# Designing a minibinder for Cas2

The binder covers a stretch of β-sheet, with its neighbouring helices and loops, on the bacterial CRISPR-associated endoribonuclease Cas2. This surface mixes aliphatic and aromatic side chains with polar and charged ones. The binder, a 90-residue miniprotein, meets it mainly through a strand and two helices.

Target sequence: MYVLVVYDVAVKRIDKIRKLLKRQLNWVQNSVFEGELTSAGFEAMKKAISRVIKKDEDSVLIYKIKDEKWVNKTVIGLEKADTKNFL

Starting binder: GKLEIEIILLNGDDDEFPSKFKAKADKKKKFGSEADFYDFLLDLLFYFIKPVLKKLGGKDKKKKKKIKKRFKKHKDILIDFRDRLIKRKQ

Here is the predicted structure of the unmutated complex.
């Protein structure tokens, strides 16, 4: 499945969130990660995020996109993400 | 097959609210650009927030205001990302 993560996390926890997201996803820009995950990987990521964030200060929004064929049809998004990984 | 999108909001211990929203788009729907796709994601976020705010009602004004702030912050991040994509194409 394809996943887009947008986070609003306090500075003192940003490094922890970035570290756990980098294990499975690609950094796109400040506060935005994206990439392909298995169902098990997604559940593990979701649990890891929940353990790090603080309820009154932090928030994480996740778009879970089912149908990679549609995402591949818009090619521009996936190619830009791959290009950023080479840079 | 149809495009199926699920929106999930994580905020630590506040899982008592609806945290999921599923939307389906017609497979014939085509996005002219990556920016158009992010506009669609922004529209879905709006449809997600409405039922959440309605369920809260007037019972807890502080929690309702907090939820609105969180969605606005996420909305602003997505708008900035979409706008950067538009500028890179020009």
């Amino acid at each position: 499945m394809y996943v887009l993560v947008v986070y609003d996390v306090a500075v003192k926890r940003i490094d922890k969130i970035r570290k756990l997201l980098k294990r499975q996803l690609n950094w796109v820009q400040n506060s935005v990660f994206e990439g392909e995950l298995t169902s098990a990987g997604f559940e593990a990521m979701k649990k890891a995020i929940s353990r790090v964030i603080k309820k009154d200060e932090d928030s994480v929004l996740i778009y879970k996109i089912k149908d990679e064929k549609w995402v591949n049809k818009t090619v521009i998004g996936l190619e830009k993400a791959d290009t950023k990984n080479f840079l | 097959g149809k495009l199926e999108i699920e929106i999930i909001l994580l905020n630590g211990d506040d899982d008592e609210f609806p945290s999921k929203f599923k939307a389906k788009a017609d497979k014939k729907k085509k996005f002219g650009s990556e920016a158009d796709f992010y506009d669609f994601l922004l529209d879905l976020l709006f449809y997600f927030i409405k039922p959440v705010l309605k369920k809260l009602g007037g019972k807890d004004k502080k929690k309702k205001k907090k939820i609105k702030k969180r969605f606005k912050k996420h909305k602003d991040i997505l708008i900035d990302f979409r706008d950067r994509l538009i500028k890179r194409k020009q």

Every structure here, and every gain, loss or tie, comes from computation rather than measurement. Each step makes substitutions in the parent, the best design so far, and is compared with it.

## Step 1. What comes of binder Ser19 to Asp and His74 to Leu?

Result: The design is superior by the score and becomes the parent. Position 19, in a loop, has no lasting hold on the target before or after. In the second helix, His74 hydrogen-bonds to target Ser59 and the Val6 backbone. Leu74 gives up those bonds but rests against target Val6, Tyr7, Ser59 and Leu61, while binder Arg70 picks up hydrogen bonds to Ser59 and the Asp58 backbone. Leucine plausibly suits this largely nonpolar spot, though the two substitutions are not tested separately.

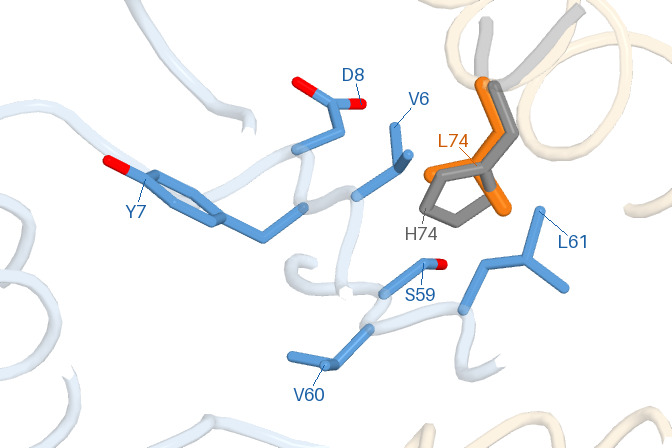
Binder His74 to Leu near target Val6, Tyr7, Ser59 and Leu61, with the old side chain gray, the new one orange and target residues blue. Only one of the repeated predictions is pictured each time, with dashes for its possible hydrogen bonds; the description keeps to bonds found in a majority of the models.

## Step 2. How do binder Phe31 to Tyr and Leu74 to Pro fare?

Result: By the score, this design is far inferior, and the parent stays. Tyr31, in a loop, gains contact with target Trp70, but Pro74 keeps only Leu61 of leucine's partners, and the binder moves on the target. Proline lacks the amide hydrogen a helix needs, making it the likelier cause, although the pairing leaves that unproven.

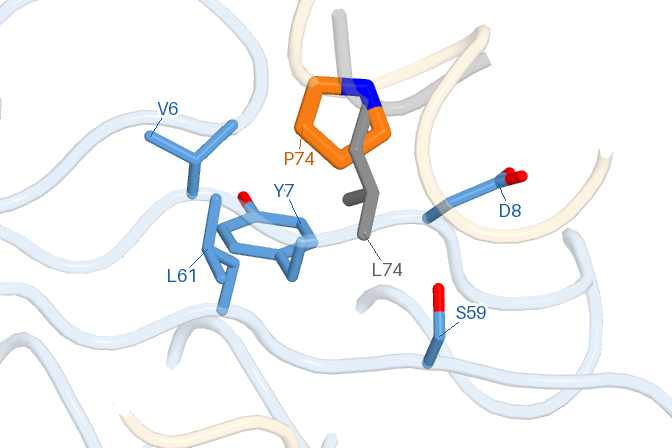
Binder Leu74 to Pro near target Val6, Tyr7, Ser59 and Leu61.

## Step 3. What does binder Asp80 to Glu do?

Result: The score is about level, so the parent is kept. Asp80, in the second helix, hydrogen-bonds to target Gln29, which the longer glutamate only grazes. That bond seems to count for little.

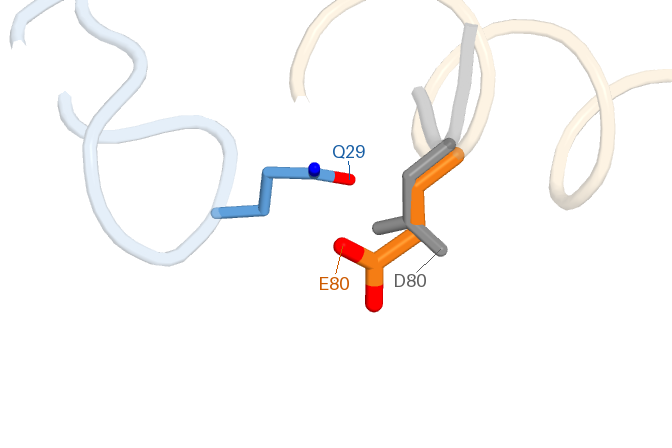
Binder Asp80 to Glu beside target Gln29.

## Step 4. What happens with binder Leu74 to Asn?

Result: Asparagine is inferior by the score and is dropped. It makes the hydrogen bonds histidine had, to target Ser59 and the Val6 backbone, but of leucine's nonpolar partners it packs only against Leu61. The binder also settles differently. This lone substitution suggests that filling the site with a nonpolar side chain matters more than bonding to its polar groups.

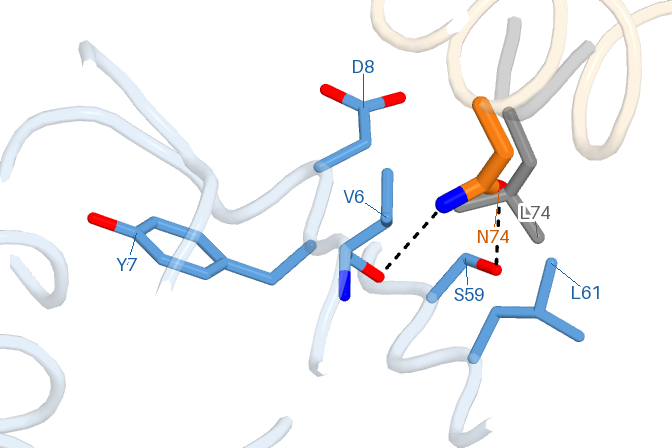
Binder Leu74 to Asn near target Val6, Tyr7, Ser59 and Leu61.

## Step 5. How does binder Glu6 to Asp compare?

Result: It ties with the parent, which stays. Both residues, in the binder's strand, pair backbone to backbone with target Lys64. The salt bridge moves from target Lys64 to Lys66, so either acid apparently finds a partner here.

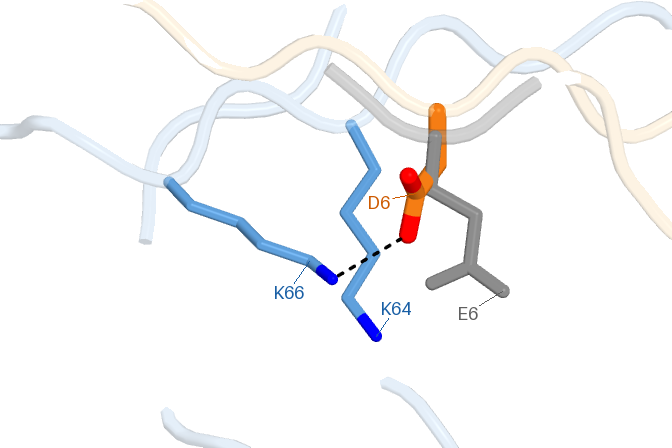
Binder Glu6 to Asp near target Lys64 and Lys66.

## Step 6. What follows from binder Lys30 to Tyr and Arg88 to Leu?

Result: The score hardly moves, and neither substitution is kept. Position 30 lies in a loop and position 88 near the end of the second helix. Neither engages the target consistently before or after, which may be why removing their positive charges matters so little.

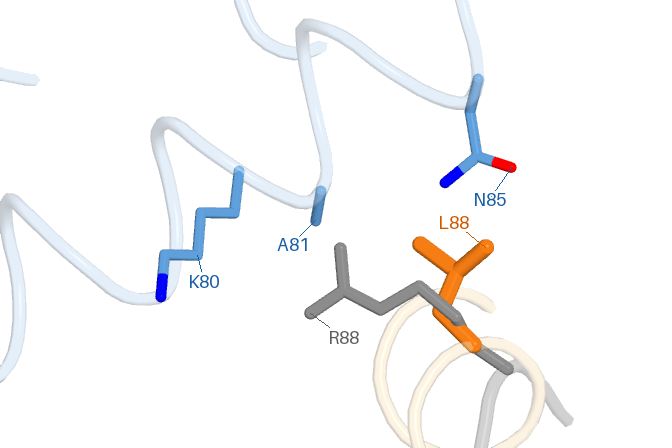
Binder Arg88 to Leu, drawn with target Lys80, Ala81 and Asn85.

## Step 7. What is the effect of binder Phe81 to Leu?

Result: The two designs are comparable by the score, and the parent remains. Phe81, late in the second helix, lies against target Val28, Gln29 and Val32, while leucine reaches only Gln29. The aromatic ring appears dispensable.

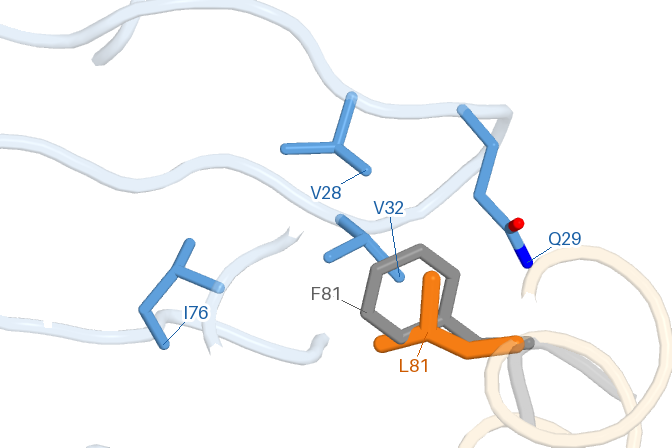
Binder Phe81 to Leu near target Val28, Gln29 and Val32.

## Step 8. What about binder Ile8 to Val?

Result: Valine scores much the same and is not adopted. The shorter side chain loses touch with target Phe42 and Lys64, but the backbone hydrogen bond to Ile62 survives. Both residues are β-branched and suit a strand, so preserving the pairing may be what counts.

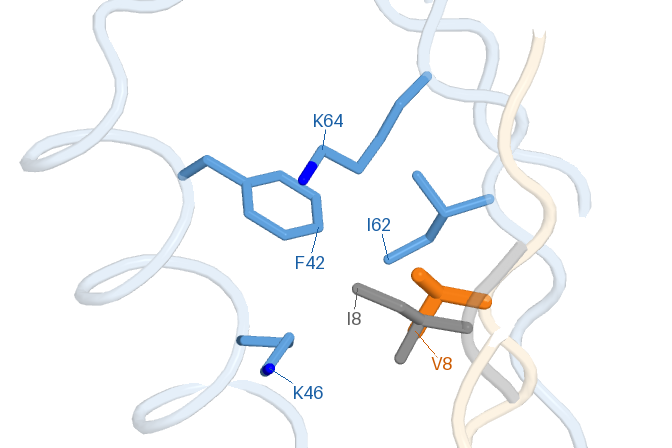
Binder Ile8 to Val near target Phe42, Ile62 and Lys64.

## Step 9. How does binder Glu16 to Asp turn out?

Result: There is no real change in the score, or in the choice of parent. This loop position keeps its negative charge and forms no persistent target contact with either side chain.

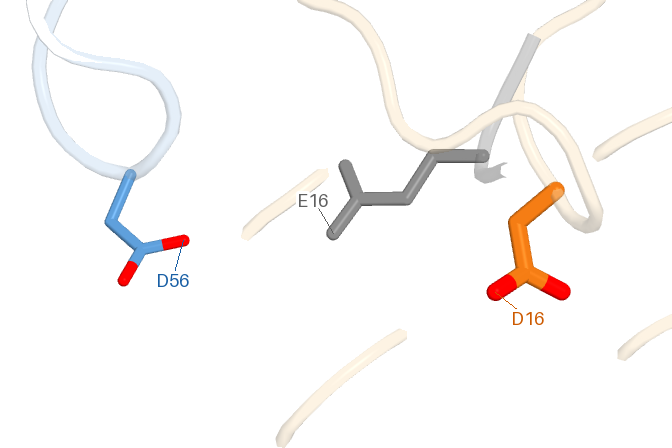
Binder Glu16 to Asp, drawn with target Asp56.

## Step 10. What does binder Leu78 to Glu bring?

Result: The design is on a par with the parent and is set aside. Leu78, in the second helix, leans on target Tyr63. Glutamate keeps that contact and adds a hydrogen bond to the tyrosine, perhaps offsetting the cost of placing a charge beside nonpolar residues.

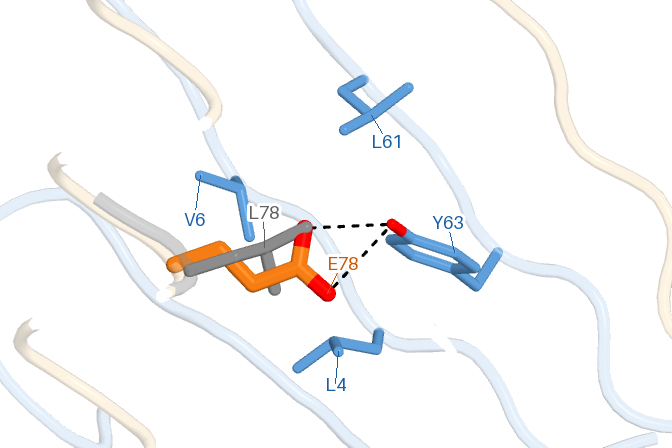
Binder Leu78 to Glu near target Leu4, Val6, Leu61 and Tyr63.

## Step 11. How does binder Phe81 to Trp fare?

Result: Neither design is superior by the score, so the parent stands. Tryptophan still meets target Val28 and Gln29 but loses Val32. A larger ring seems to be tolerated without adding anything.

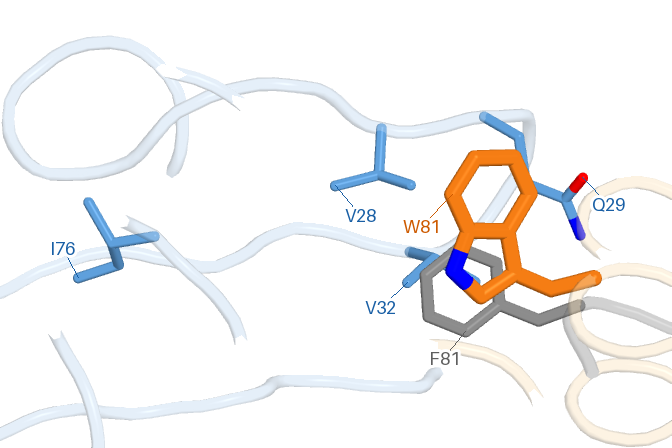
Binder Phe81 to Trp near target Val28, Gln29 and Val32.

## Step 12. What comes of binder Phe81 to Val?

Result: By the score, valine is superior, and this design becomes the parent. Val81 lets go of target Val28 but holds Gln29 and Val32, the latter lost by both leucine and tryptophan. Elsewhere, binder Ile5 gains contact with target Ile65. A compact side chain may let the helix sit more comfortably, but phenylalanine also reaches Val32, so the contacts do not fully explain the gain.

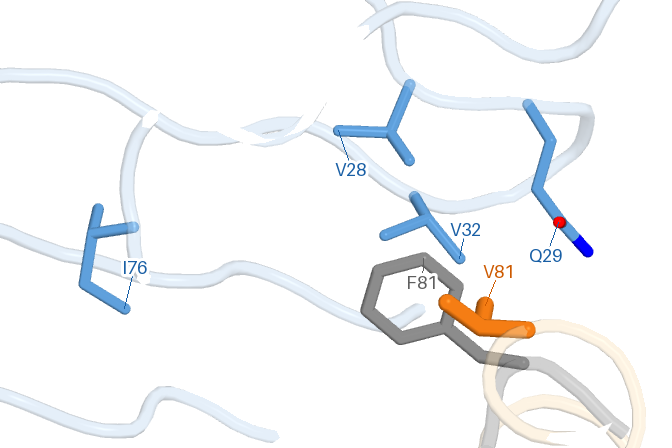
Binder Phe81 to Val near target Val28, Gln29 and Val32.

## Step 13. What happens with binder Asp13 to Lys and Leu41 to Ala?

Result: The pair is inferior by the score and is discarded. Loop residue Asp13 has no regular partner, whereas Lys13 lies against target Lys55, bringing like charges together. In the first helix, Ala41 keeps leucine's backbone hydrogen bond and contact with target Tyr63, but offers less nonpolar surface. Repulsion, a looser fit or both could be responsible.

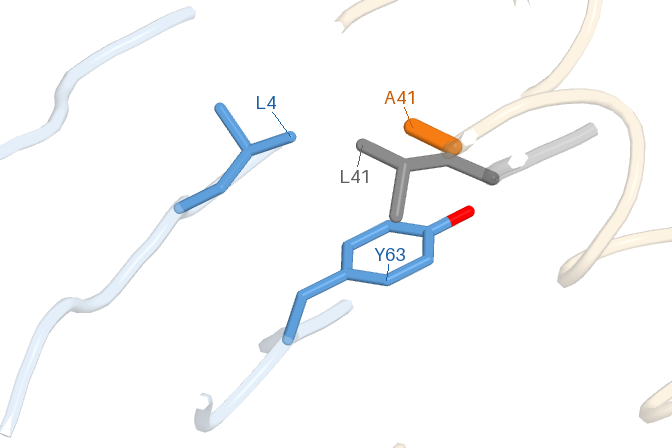
Binder Leu41 to Ala near target Leu4 and Tyr63.

## Step 14. How do binder Leu3 to Ile and Glu34 to Lys compare?

Result: The score is essentially unchanged, and the parent carries on. At the start of the strand, Ile3 stays against target Trp70 and trades Val71 for Asp67. In the first helix, binder Lys34 keeps the contact with target Val75 and adds salt bridges to the target's Glu34 and Glu79. Binder Glu4, however, loses its backbone bond to target Lys66, so gains and losses may cancel.

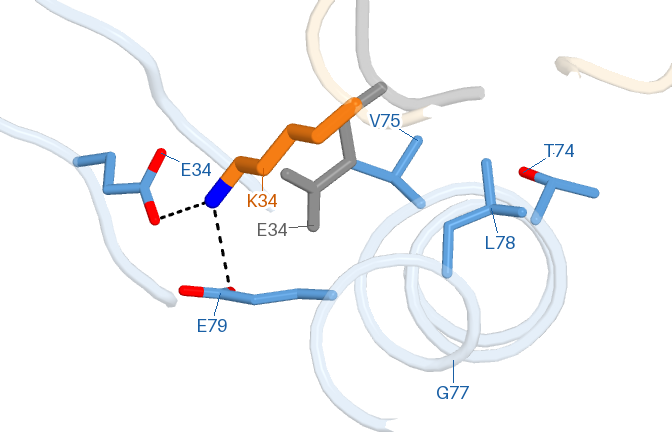
Binder Glu34 to Lys near target Glu34, Val75 and Glu79.

## Step 15. What does binder Lys2 to Glu do?

Result: It scores about the same and is not carried forward. Neither side chain, in the loop before the strand, maintains contact with the target, which probably explains why reversing the charge does so little.

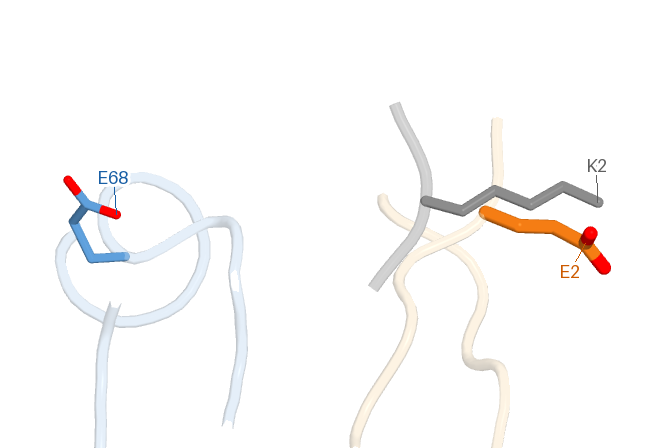
Binder Lys2 to Glu, drawn with target Glu68.

## Step 16. What follows from binder Phe37 to Tyr and Tyr38 to Phe?

Result: This design is inferior by the score, leaving the parent in place. Both positions are in the first helix. Phe37 nestles among target Ile65, Val75 and Ile76, while Tyr37 keeps Val75, loses the isoleucines and meets Trp70. Position 38 touches target Leu4 either way. The added hydroxyl at 37 may fit poorly among nonpolar residues, though removing the one at 38 could also contribute.

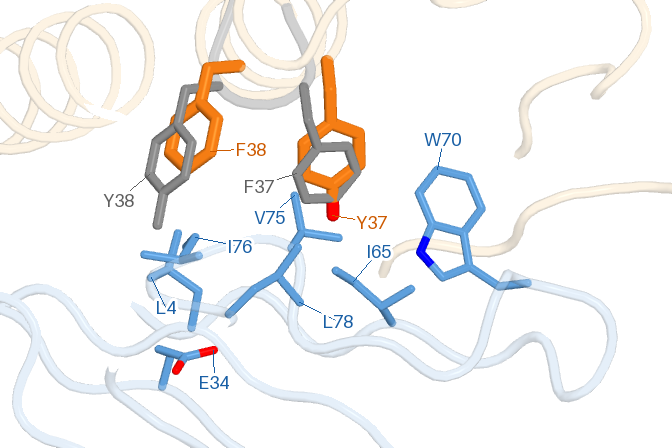
Binder Phe37 to Tyr and Tyr38 to Phe near target Leu4, Ile65, Trp70, Val75 and Ile76.

## The final design

The best design comes from step 12 and carries Ser19 to Asp, His74 to Leu and Phe81 to Val. It is far superior to the start by the score, and its interface is predicted with confidence.

Final binder: GKLEIEIILLNGDDDEFPDKFKAKADKKKKFGSEADFYDFLLDLLFYFIKPVLKKLGGKDKKKKKKIKKRFKKLKDILIDVRDRLIKRKQ

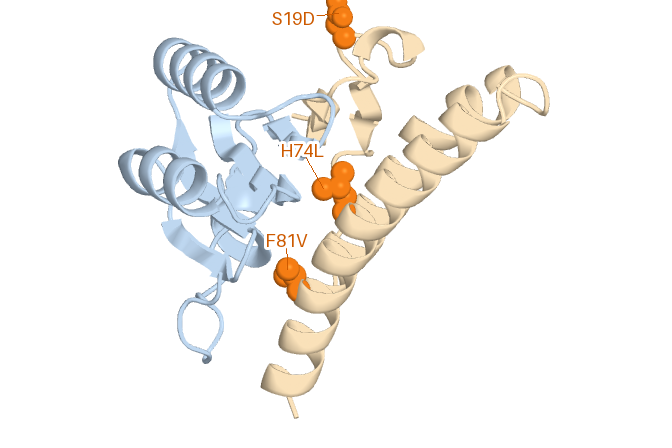
The whole final complex, with the target pale blue, the binder pale orange and side chains that differ from the start as orange spheres.

## What does Cas2 want from a binder?

The predictions favor a strand whose positions 4, 6, 8 and 10 pair by their backbones with target Lys66, Lys64, Ile62 and Val60, with either acid at 6 and isoleucine or valine at 8. Beside it, they favor keeping binder Phe37 against target Ile65, Val75 and Ile76, Tyr38 against Leu4, and Leu41 against Tyr63, although these three positions are changed only in paired substitutions.

In the second helix, the modelled preference is for leucine at 74, covering target Val6, Tyr7, Ser59 and Leu61, and compact valine at 81, against Gln29 and Val32. Binder positions 78 and 80 appear more forgiving, and changes at positions that make no target contact show no benefit on their own.

The predictions argue against asparagine at binder position 74 and, less directly, against proline there, lysine at 13 combined with alanine at 41, and exchanging the aromatics at 37 and 38. Added hydrogen bonds or salt bridges do not by themselves ensure stronger predicted binding.